Shaping a minibinder for a bacterial PTS EIIB protein

The starting design is a 64-residue minibinder that lays two helices against its target, a bacterial PTS EIIB type-4 domain-containing protein.

Target: MPLVLARIDCRLIHGQVVETWVPHTAADSLIVANDDLAGNTFLRSVMELAVPPAVRVRFCRLDEAIRVLAEADRNGERSILLVASAADAVNLRKAGAAFDLLNIGNLHFSEGKVEISPSVFFAPEDFEALGWFRSHGVSVLVQGTPFEAGTSFDAERE

Starting design: MTPFEKKKKGLREGFDPYLADVQRQIDNTPVGSPLHKKLVREFNFGTWTAKDFLRELEEKHRRQ

Structure prediction before any mutation:
């Protein structure tokens, strides 16, 4: 199965993802690709408790993510891919992650960032990543929940 | 103690010693080192996660 959602969310697993995106996409699998979290037994355990039992959760390093995605695909799983940054999403797309639509749901505020939505703030490198995605056949949708309109940045025509 | 207050206490009892241990590791690691930077990132993410879980618990209670 192809990914049902590829999402950038600096909080990774939290109630908004579990309560809205999981049911909206009919996902039965969450794949969290994040080096820091993959090595953190305590925080992984806490995040696993937030996920319904019917949804499989995997935490992996970025360099493991393509193998984990391939396993989920072979199993017929309906997977949501979560990454914490645009740079990580670019790295996975370059490494072969199969997504043509990228959701950006949370990128935290810090001084100097540009507000794109109430929950999404771009640094200069996020604008560069947006350009890269659009020029490589990936449309980008800035949208926190499936029930809001969102802001769309369509892939560039070849 | 209400069931809500017990759940809140349980979350704090898990996160507080975890974050204290990360802070202790930060305190024992040279400032500017790659390990120090990683521990600070871990502490910040752990703090945010604790706040999110507490906020979500409070929101669920309010909806009851």
């Amino acid at each position: 199965m192809p990914l049902v959602l590829a999402r950038i969310d600096c909080r990774l697993i939290h109630g908004q993802v579990v309560e809205t995106w999981v049911p909206h996409t009919a996902a039965d699998s969450l794949i969290v690709a994040n080096d820091d979290l993959a090595g953190n037994t305590f925080l992984r355990s806490v995040m696993e408790l937030a996920v319904p039992p019917a949804v499989r959760v995997r935490f992996c390093r970025l360099d493991e993510a393509i193998r984990v995605l391939a396993e989920a695909d072979r199993n017929g799983e309906r997977s949501i891919l979560l990454v914490a940054s645009a740079a990580d999403a670019v790295n996975l797309r370059k490494a072969g992650a199969a997504f043509d639509l990228l959701n950006i749901g949370n990128l935290h505020f810090s001084e100097g960032k540009v507000e794109i939505s109430p929950s999404v703030f771009f640094a200069p490198e996020d604008f560069e990543a947006l350009g890269w995605f659009r020029s490589h056949g990936v449309s980008v949708l800035v949208q926190g929940t499936p029930f809001e309109a969102g802001t769309s940045f369509d892939a560039e025509r070849e | 103690m209400t069931p809500f207050e017990k759940k809140k206490k349980g979350l704090r009892e898990g996160f507080d010693p975890y974050l204290a241990d990360v802070q202790r590791q930060i305190d024992n690691t040279p400032v500017g080192s790659p390990l120090h930077k990683k521990l600070v990132r871990e502490f910040n993410f752990g703090t945010w996660t604790a706040k999110d879980f507490l906020r979500e618990l409070e929101e669920k209670h309010r909806r009851q």

Every structure here is predicted, and every binding outcome is computed rather than measured.

Residues belong to the binder unless marked as the target's. Phe15 and Tyr18 on the first helix, with Phe45, Thr49 and Phe53 on the second, cover a hydrophobic patch around target Phe42, Leu43, Val46 and Met47. At one edge, Tyr18 and Glu42 hydrogen-bond to target Asn40, and Arg41 pairs with target Asp36. Further along, Asp52, Glu56 and Lys60 meet target Arg11, Gly15 and Glu19, respectively. Each variant is made from and compared with the working design, the best one so far.

1. Is swapping glycine 14 to tyrosine deleterious to binding? Yes, it is predicted to be highly deleterious. Gly14, on the first helix, only grazes target Phe42. Tyrosine rests against target Phe42 and Val46, but neighbouring Phe15 loses target Leu43, suggesting that the bulky ring disturbs the existing fit.

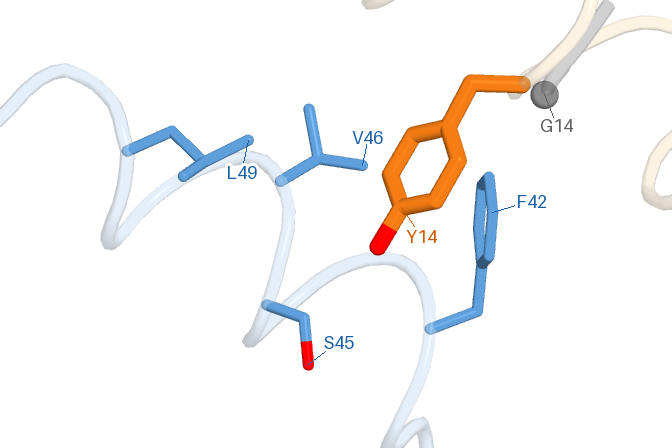
Glycine 14 to tyrosine, with the old residue gray, the new one orange and target Phe42, Ser45, Val46 and Leu49 blue. These views use one predicted model apiece and draw its polar contacts as dashes; the description keeps to bonds found in a majority of the models.

2. Would a variant with lysine 38 to arginine, glutamate 42 to glutamine and threonine 49 to isoleucine lose grip on the target? Yes, its predicted grip loosens greatly. Beforehand, these second-helix residues brush target Asp36, hydrogen-bond to target Asn40 and lean on target Leu43, respectively. The variant cannot be placed reliably, so no single swap can be blamed.

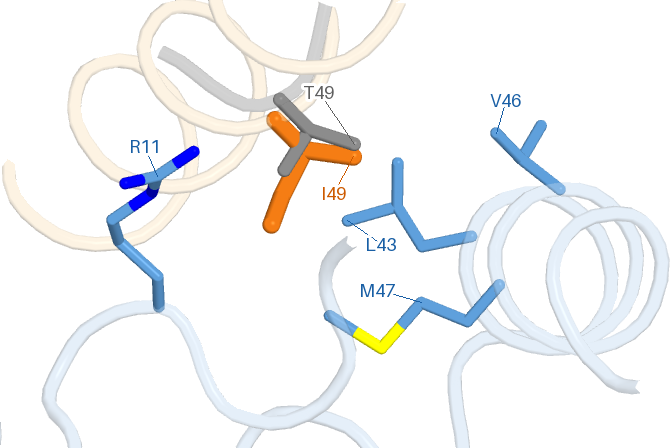
Threonine 49 to isoleucine, near target Leu43, Val46 and Met47.

3. Would changing tryptophan 48 to arginine improve our hit against the target? Yes, an improvement is predicted. Trp48, on the second helix, has no lasting target contact, whereas arginine lies against target His108. Its long, flexible, polar side chain may reach that loop more easily than a rigid ring. Arg48 joins the working design.

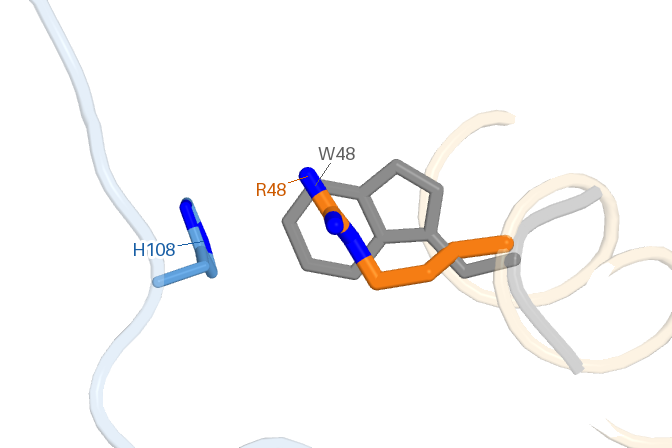
Tryptophan 48 to arginine, beside target His108.

4. True or false: glutamate 42 to arginine, arginine 48 to lysine and lysine 60 to arginine would together cost some binding. True; much of the predicted binding is lost. The original residues meet target Asn40, His108 and Glu19, and the variant has no dependable bound arrangement. Reversing the charge at 42 is the most drastic chemistry, but its effect is not isolated.

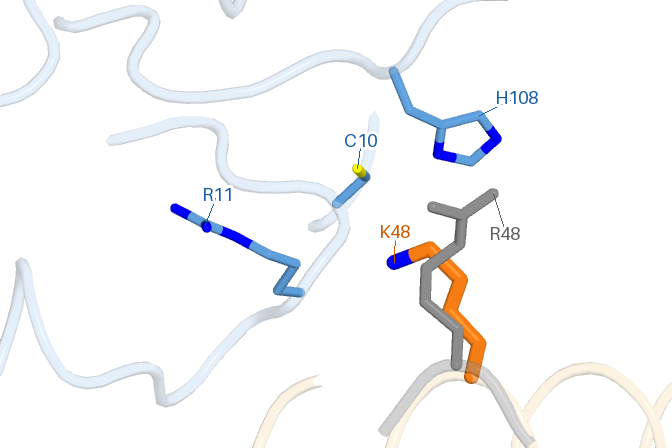
Arginine 48 to lysine, with target Cys10, Arg11 and His108.

5. How would you characterise the impact of glutamate 56 to aspartate on the bound state? The modelled bound state is essentially unaltered. In the working design, Glu56 forms a salt bridge with target Arg11 and hydrogen-bonds to target His14 and the backbone of target Gly15. The shorter aspartate keeps only the backbone bond, so the others appear dispensable here. Glu56 stays.

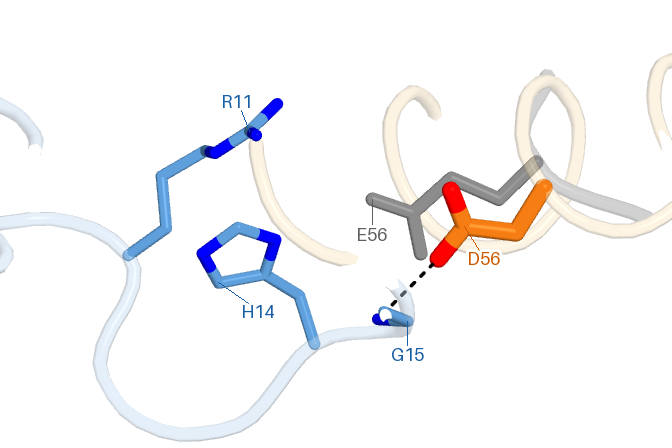
Glutamate 56 to aspartate, with target Arg11, His14 and Gly15.

6. Is combining glycine 14 to alanine, phenylalanine 43 to tyrosine and phenylalanine 45 to leucine deleterious? Yes, predicted binding suffers. Ala14 settles against target Phe42, and position 43 has no stable target contact either way. Leu45 keeps target Leu43 but trades target Met47 for target Asp36 and Leu37, while Thr49 gains contact with target Leu43. Losing the ring at 45 may be responsible, though the swaps come together.

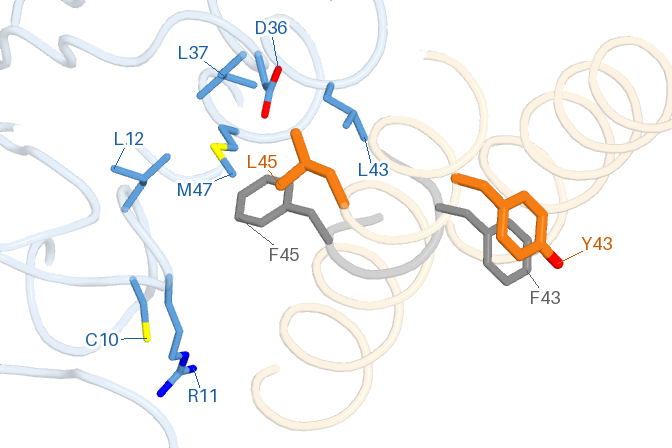
Phenylalanine 45 to leucine and phenylalanine 43 to tyrosine, with target Asp36, Leu37, Leu43 and Met47.

7. If we swapped arginine 41 to glutamine, would the binder lose grip? Yes, its grip is expected to loosen. Arg41, on the second helix, forms a salt bridge with Asp36 in a target loop, while neutral glutamine finds no regular partner. The charge pairing seems to matter.

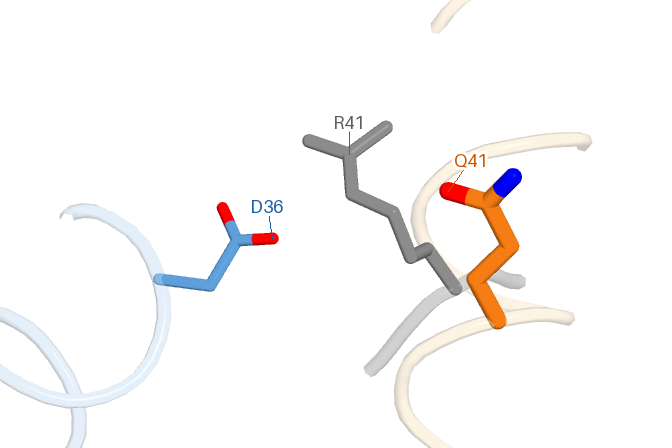
Arginine 41 to glutamine, beside target Asp36.

8. Would glutamate 42 to asparagine, arginine 48 to serine and glutamate 56 to glutamine improve on the working design? No, the prediction is a severe setback. The swaps alter the partners of target Asn40, His108 and the Arg11 loop at once. With no trustworthy placement for the variant, its new contacts are unknown.

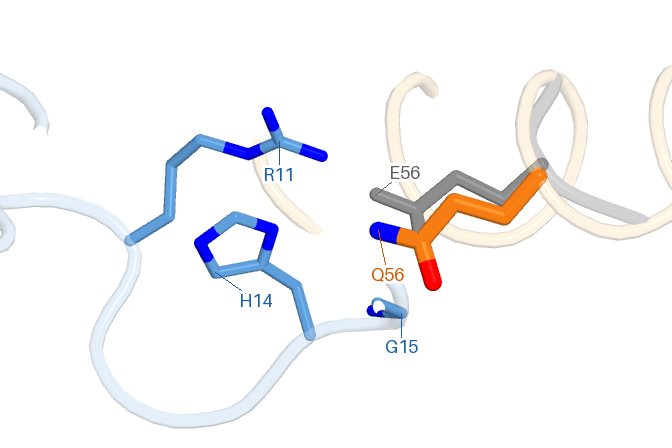
Glutamate 56 to glutamine, with the variant overlaid on the earlier design's pose near target Arg11, His14 and Gly15.

9. True or false: glutamate 56 to glutamine alone would cost some binding. False; predicted binding is about the same. Gln56 merely skims target His14 and Gly15, and both it and Asp52 let go of target Arg11. Arg55 also ceases to sit near that like charge, which may compensate. This points toward positions 42 and 48, or the combination, in the previous variant. The working design keeps Glu56.

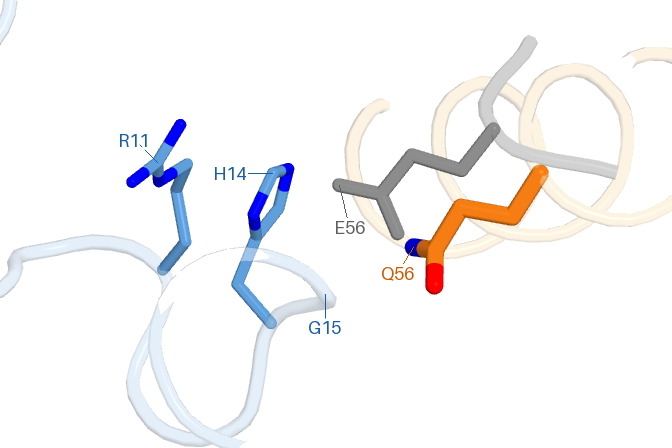
Glutamate 56 to glutamine, with target Arg11, His14 and Gly15.

10. What does phenylalanine 45 to isoleucine do to the bound state? It strongly destabilises the modelled complex. Phe45 covers target Leu43 and Met47, whereas isoleucine leaves both for target Asp36, against which Arg41 now also presses. As with leucine, a shorter, branched side chain seems unable to span the patch as the ring does.

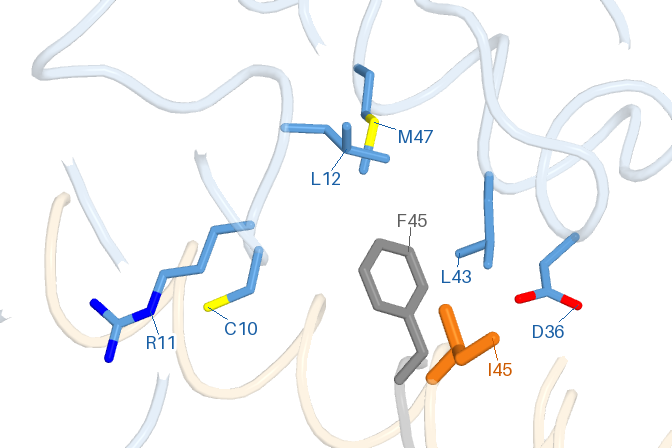
Phenylalanine 45 to isoleucine, among target Asp36, Leu43 and Met47.

11. Are glycine 14 to alanine, phenylalanine 43 to tyrosine and threonine 49 to phenylalanine deleterious together? No; they are predicted to be advantageous. Thr49 hardly reaches target Met47, but Phe49 spreads over target Leu43, Val46 and Met47. Ala14 meets target Phe42, and Tyr43 has no firm partner. Meanwhile, Phe15 gives up target Leu43, and Phe53 gives up target Met47 and Ala50. Better hydrophobic coverage by Phe49 is a plausible cause, but no variant isolates it. All three swaps are carried forward.

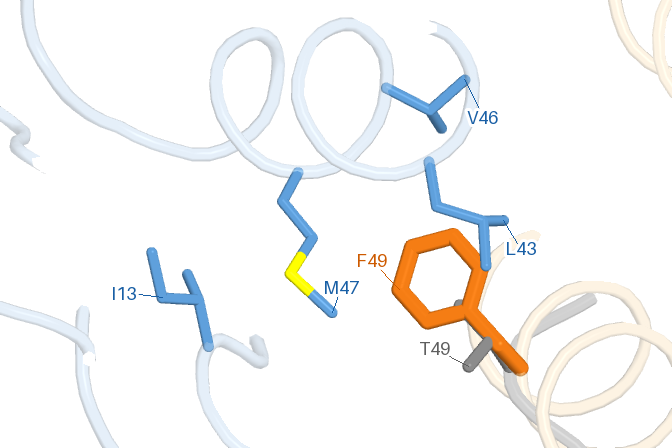
Threonine 49 to phenylalanine, with target Ile13, Leu43, Val46 and Met47.

12. With tyrosine 18 to glutamate, aspartate 52 to isoleucine and glutamate 56 to methionine, would the binder lose grip? Yes, its computed grip slackens sharply, and no convincing placement emerges. Tyr18 normally bonds to target Asn40 and covers target Phe42 and Leu43, while both acids pair with target Arg11. Putting charge by the hydrophobic patch and nonpolar groups by the arginine probably mismatches both areas.

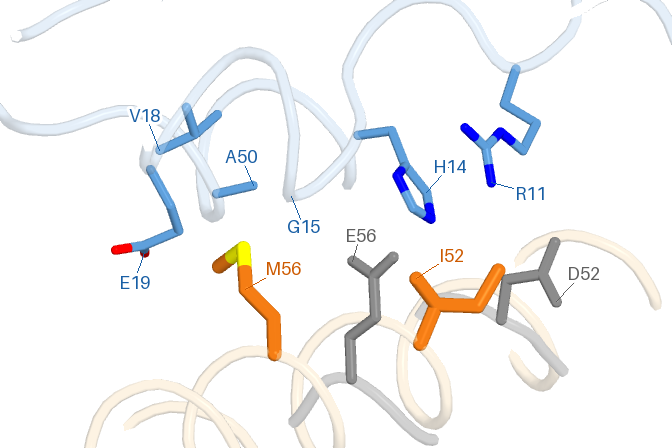
Glutamate 56 to methionine and aspartate 52 to isoleucine, near target Arg11, His14 and Gly15.

13. Would adopting glutamate 56 to aspartate, leucine 57 to alanine and glutamate 59 to arginine improve our hit? No, a large setback is predicted. Asp56 loses target Arg11 but holds the backbone of target Gly15, and Arg59 gains a salt bridge to target Glu19. Position 57 has no consistent target contact before or after. Since Asp56 is tolerated in variant 5, these contacts do not readily explain the loss.

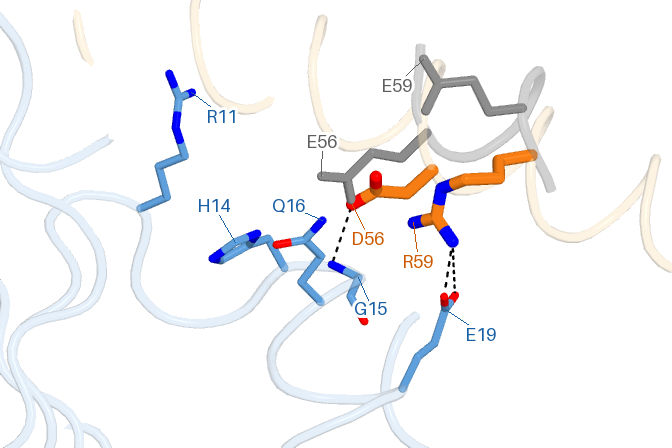
Glutamate 56 to aspartate and glutamate 59 to arginine, with target Arg11, Gly15 and Glu19.

14. True or false: phenylalanine 15 to methionine, arginine 41 to asparagine and arginine 55 to tryptophan would cost binding. True; predicted binding falls steeply, and the variant's position is uncertain. It removes a like charge near target Arg11, but also the ring on target Phe42 and Val46 and the charge paired with target Asp36. Variant 7 suggests that losing Arg41 contributes.

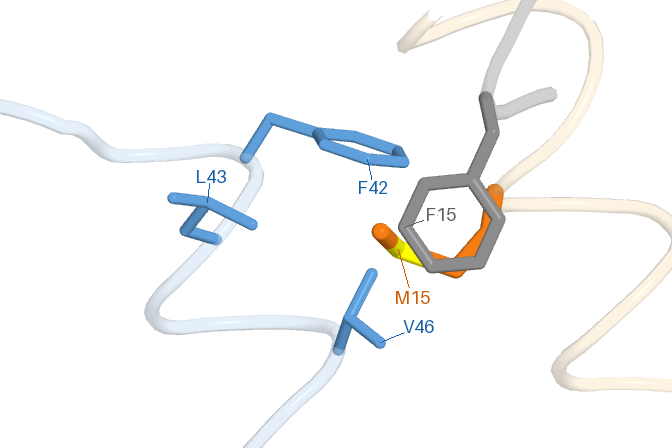
Phenylalanine 15 to methionine, with target Phe42, Leu43 and Val46.

15. How does proline 17 to aspartate affect the bound state? The modelled bound state is stabilised. Neither residue touches the target consistently, so contacts give no explanation. Replacing proline, which lacks a backbone amide hydrogen, might help the first helix settle. Asp17 enters the working design.

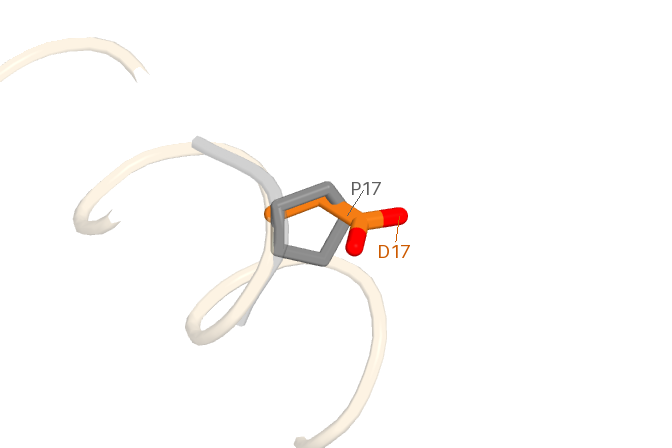
Proline 17 to aspartate, with no target residue near enough to draw.

16. Is aspartate 52 to phenylalanine deleterious to binding? Yes, severely so in the prediction. The ring lies against target Arg11 and His14 but cannot keep aspartate's salt bridge to that arginine. Glu56 gains a bond to the backbone of target Gln16, while Phe49 loses target Leu43. Because variant 9 sheds the same bridge harmlessly, added bulk and disturbed packing may share the blame. Asp52 stays.

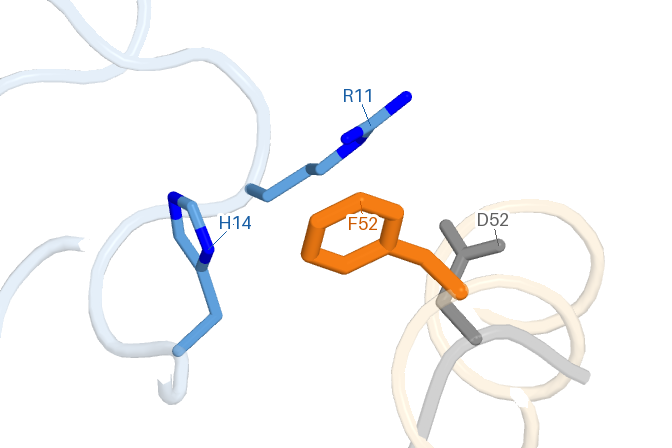
Aspartate 52 to phenylalanine, beside target Arg11 and His14.

The best design overall is variant 15: MTPFEKKKKGLREAFDDYLADVQRQIDNTPVGSPLHKKLVREYNFGTRFAKDFLRELEEKHRRQ

It carries glycine 14 to alanine, proline 17 to aspartate, phenylalanine 43 to tyrosine, tryptophan 48 to arginine and threonine 49 to phenylalanine. Its interface is confidently modelled, and it is predicted to bind far better than the start.

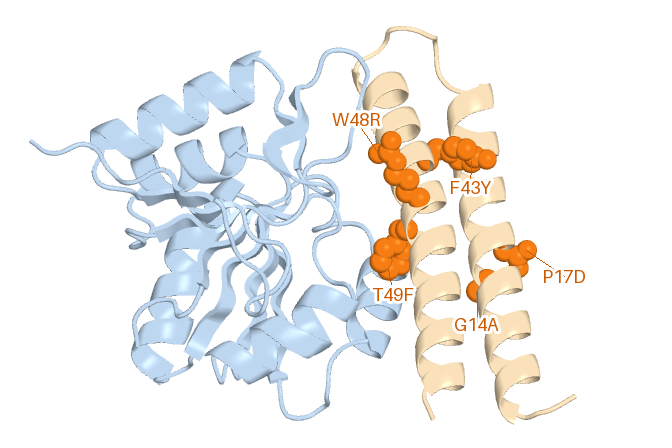
The final complex, with the target pale blue, the binder pale orange and side chains that differ from the start as orange spheres.

Against this target, the predictions favor aromatic cover for the hydrophobic patch, supplied by Phe15, Tyr18, Phe45, Phe49 and Phe53, with the clearest evidence for Phe45. Around it, they favor arginine at 41 for target Asp36, arginine at 48 for target His108 and a small acid at 52 by target Arg11. Glu42 is worth keeping for target Asn40, although it is never changed alone. Aspartate is preferred to proline at 17, and position 56 accepts aspartate or glutamine as single swaps. The predictions argue against a large ring at 14 or 52, a branched aliphatic residue at 45 and loss of the positive charge at 41.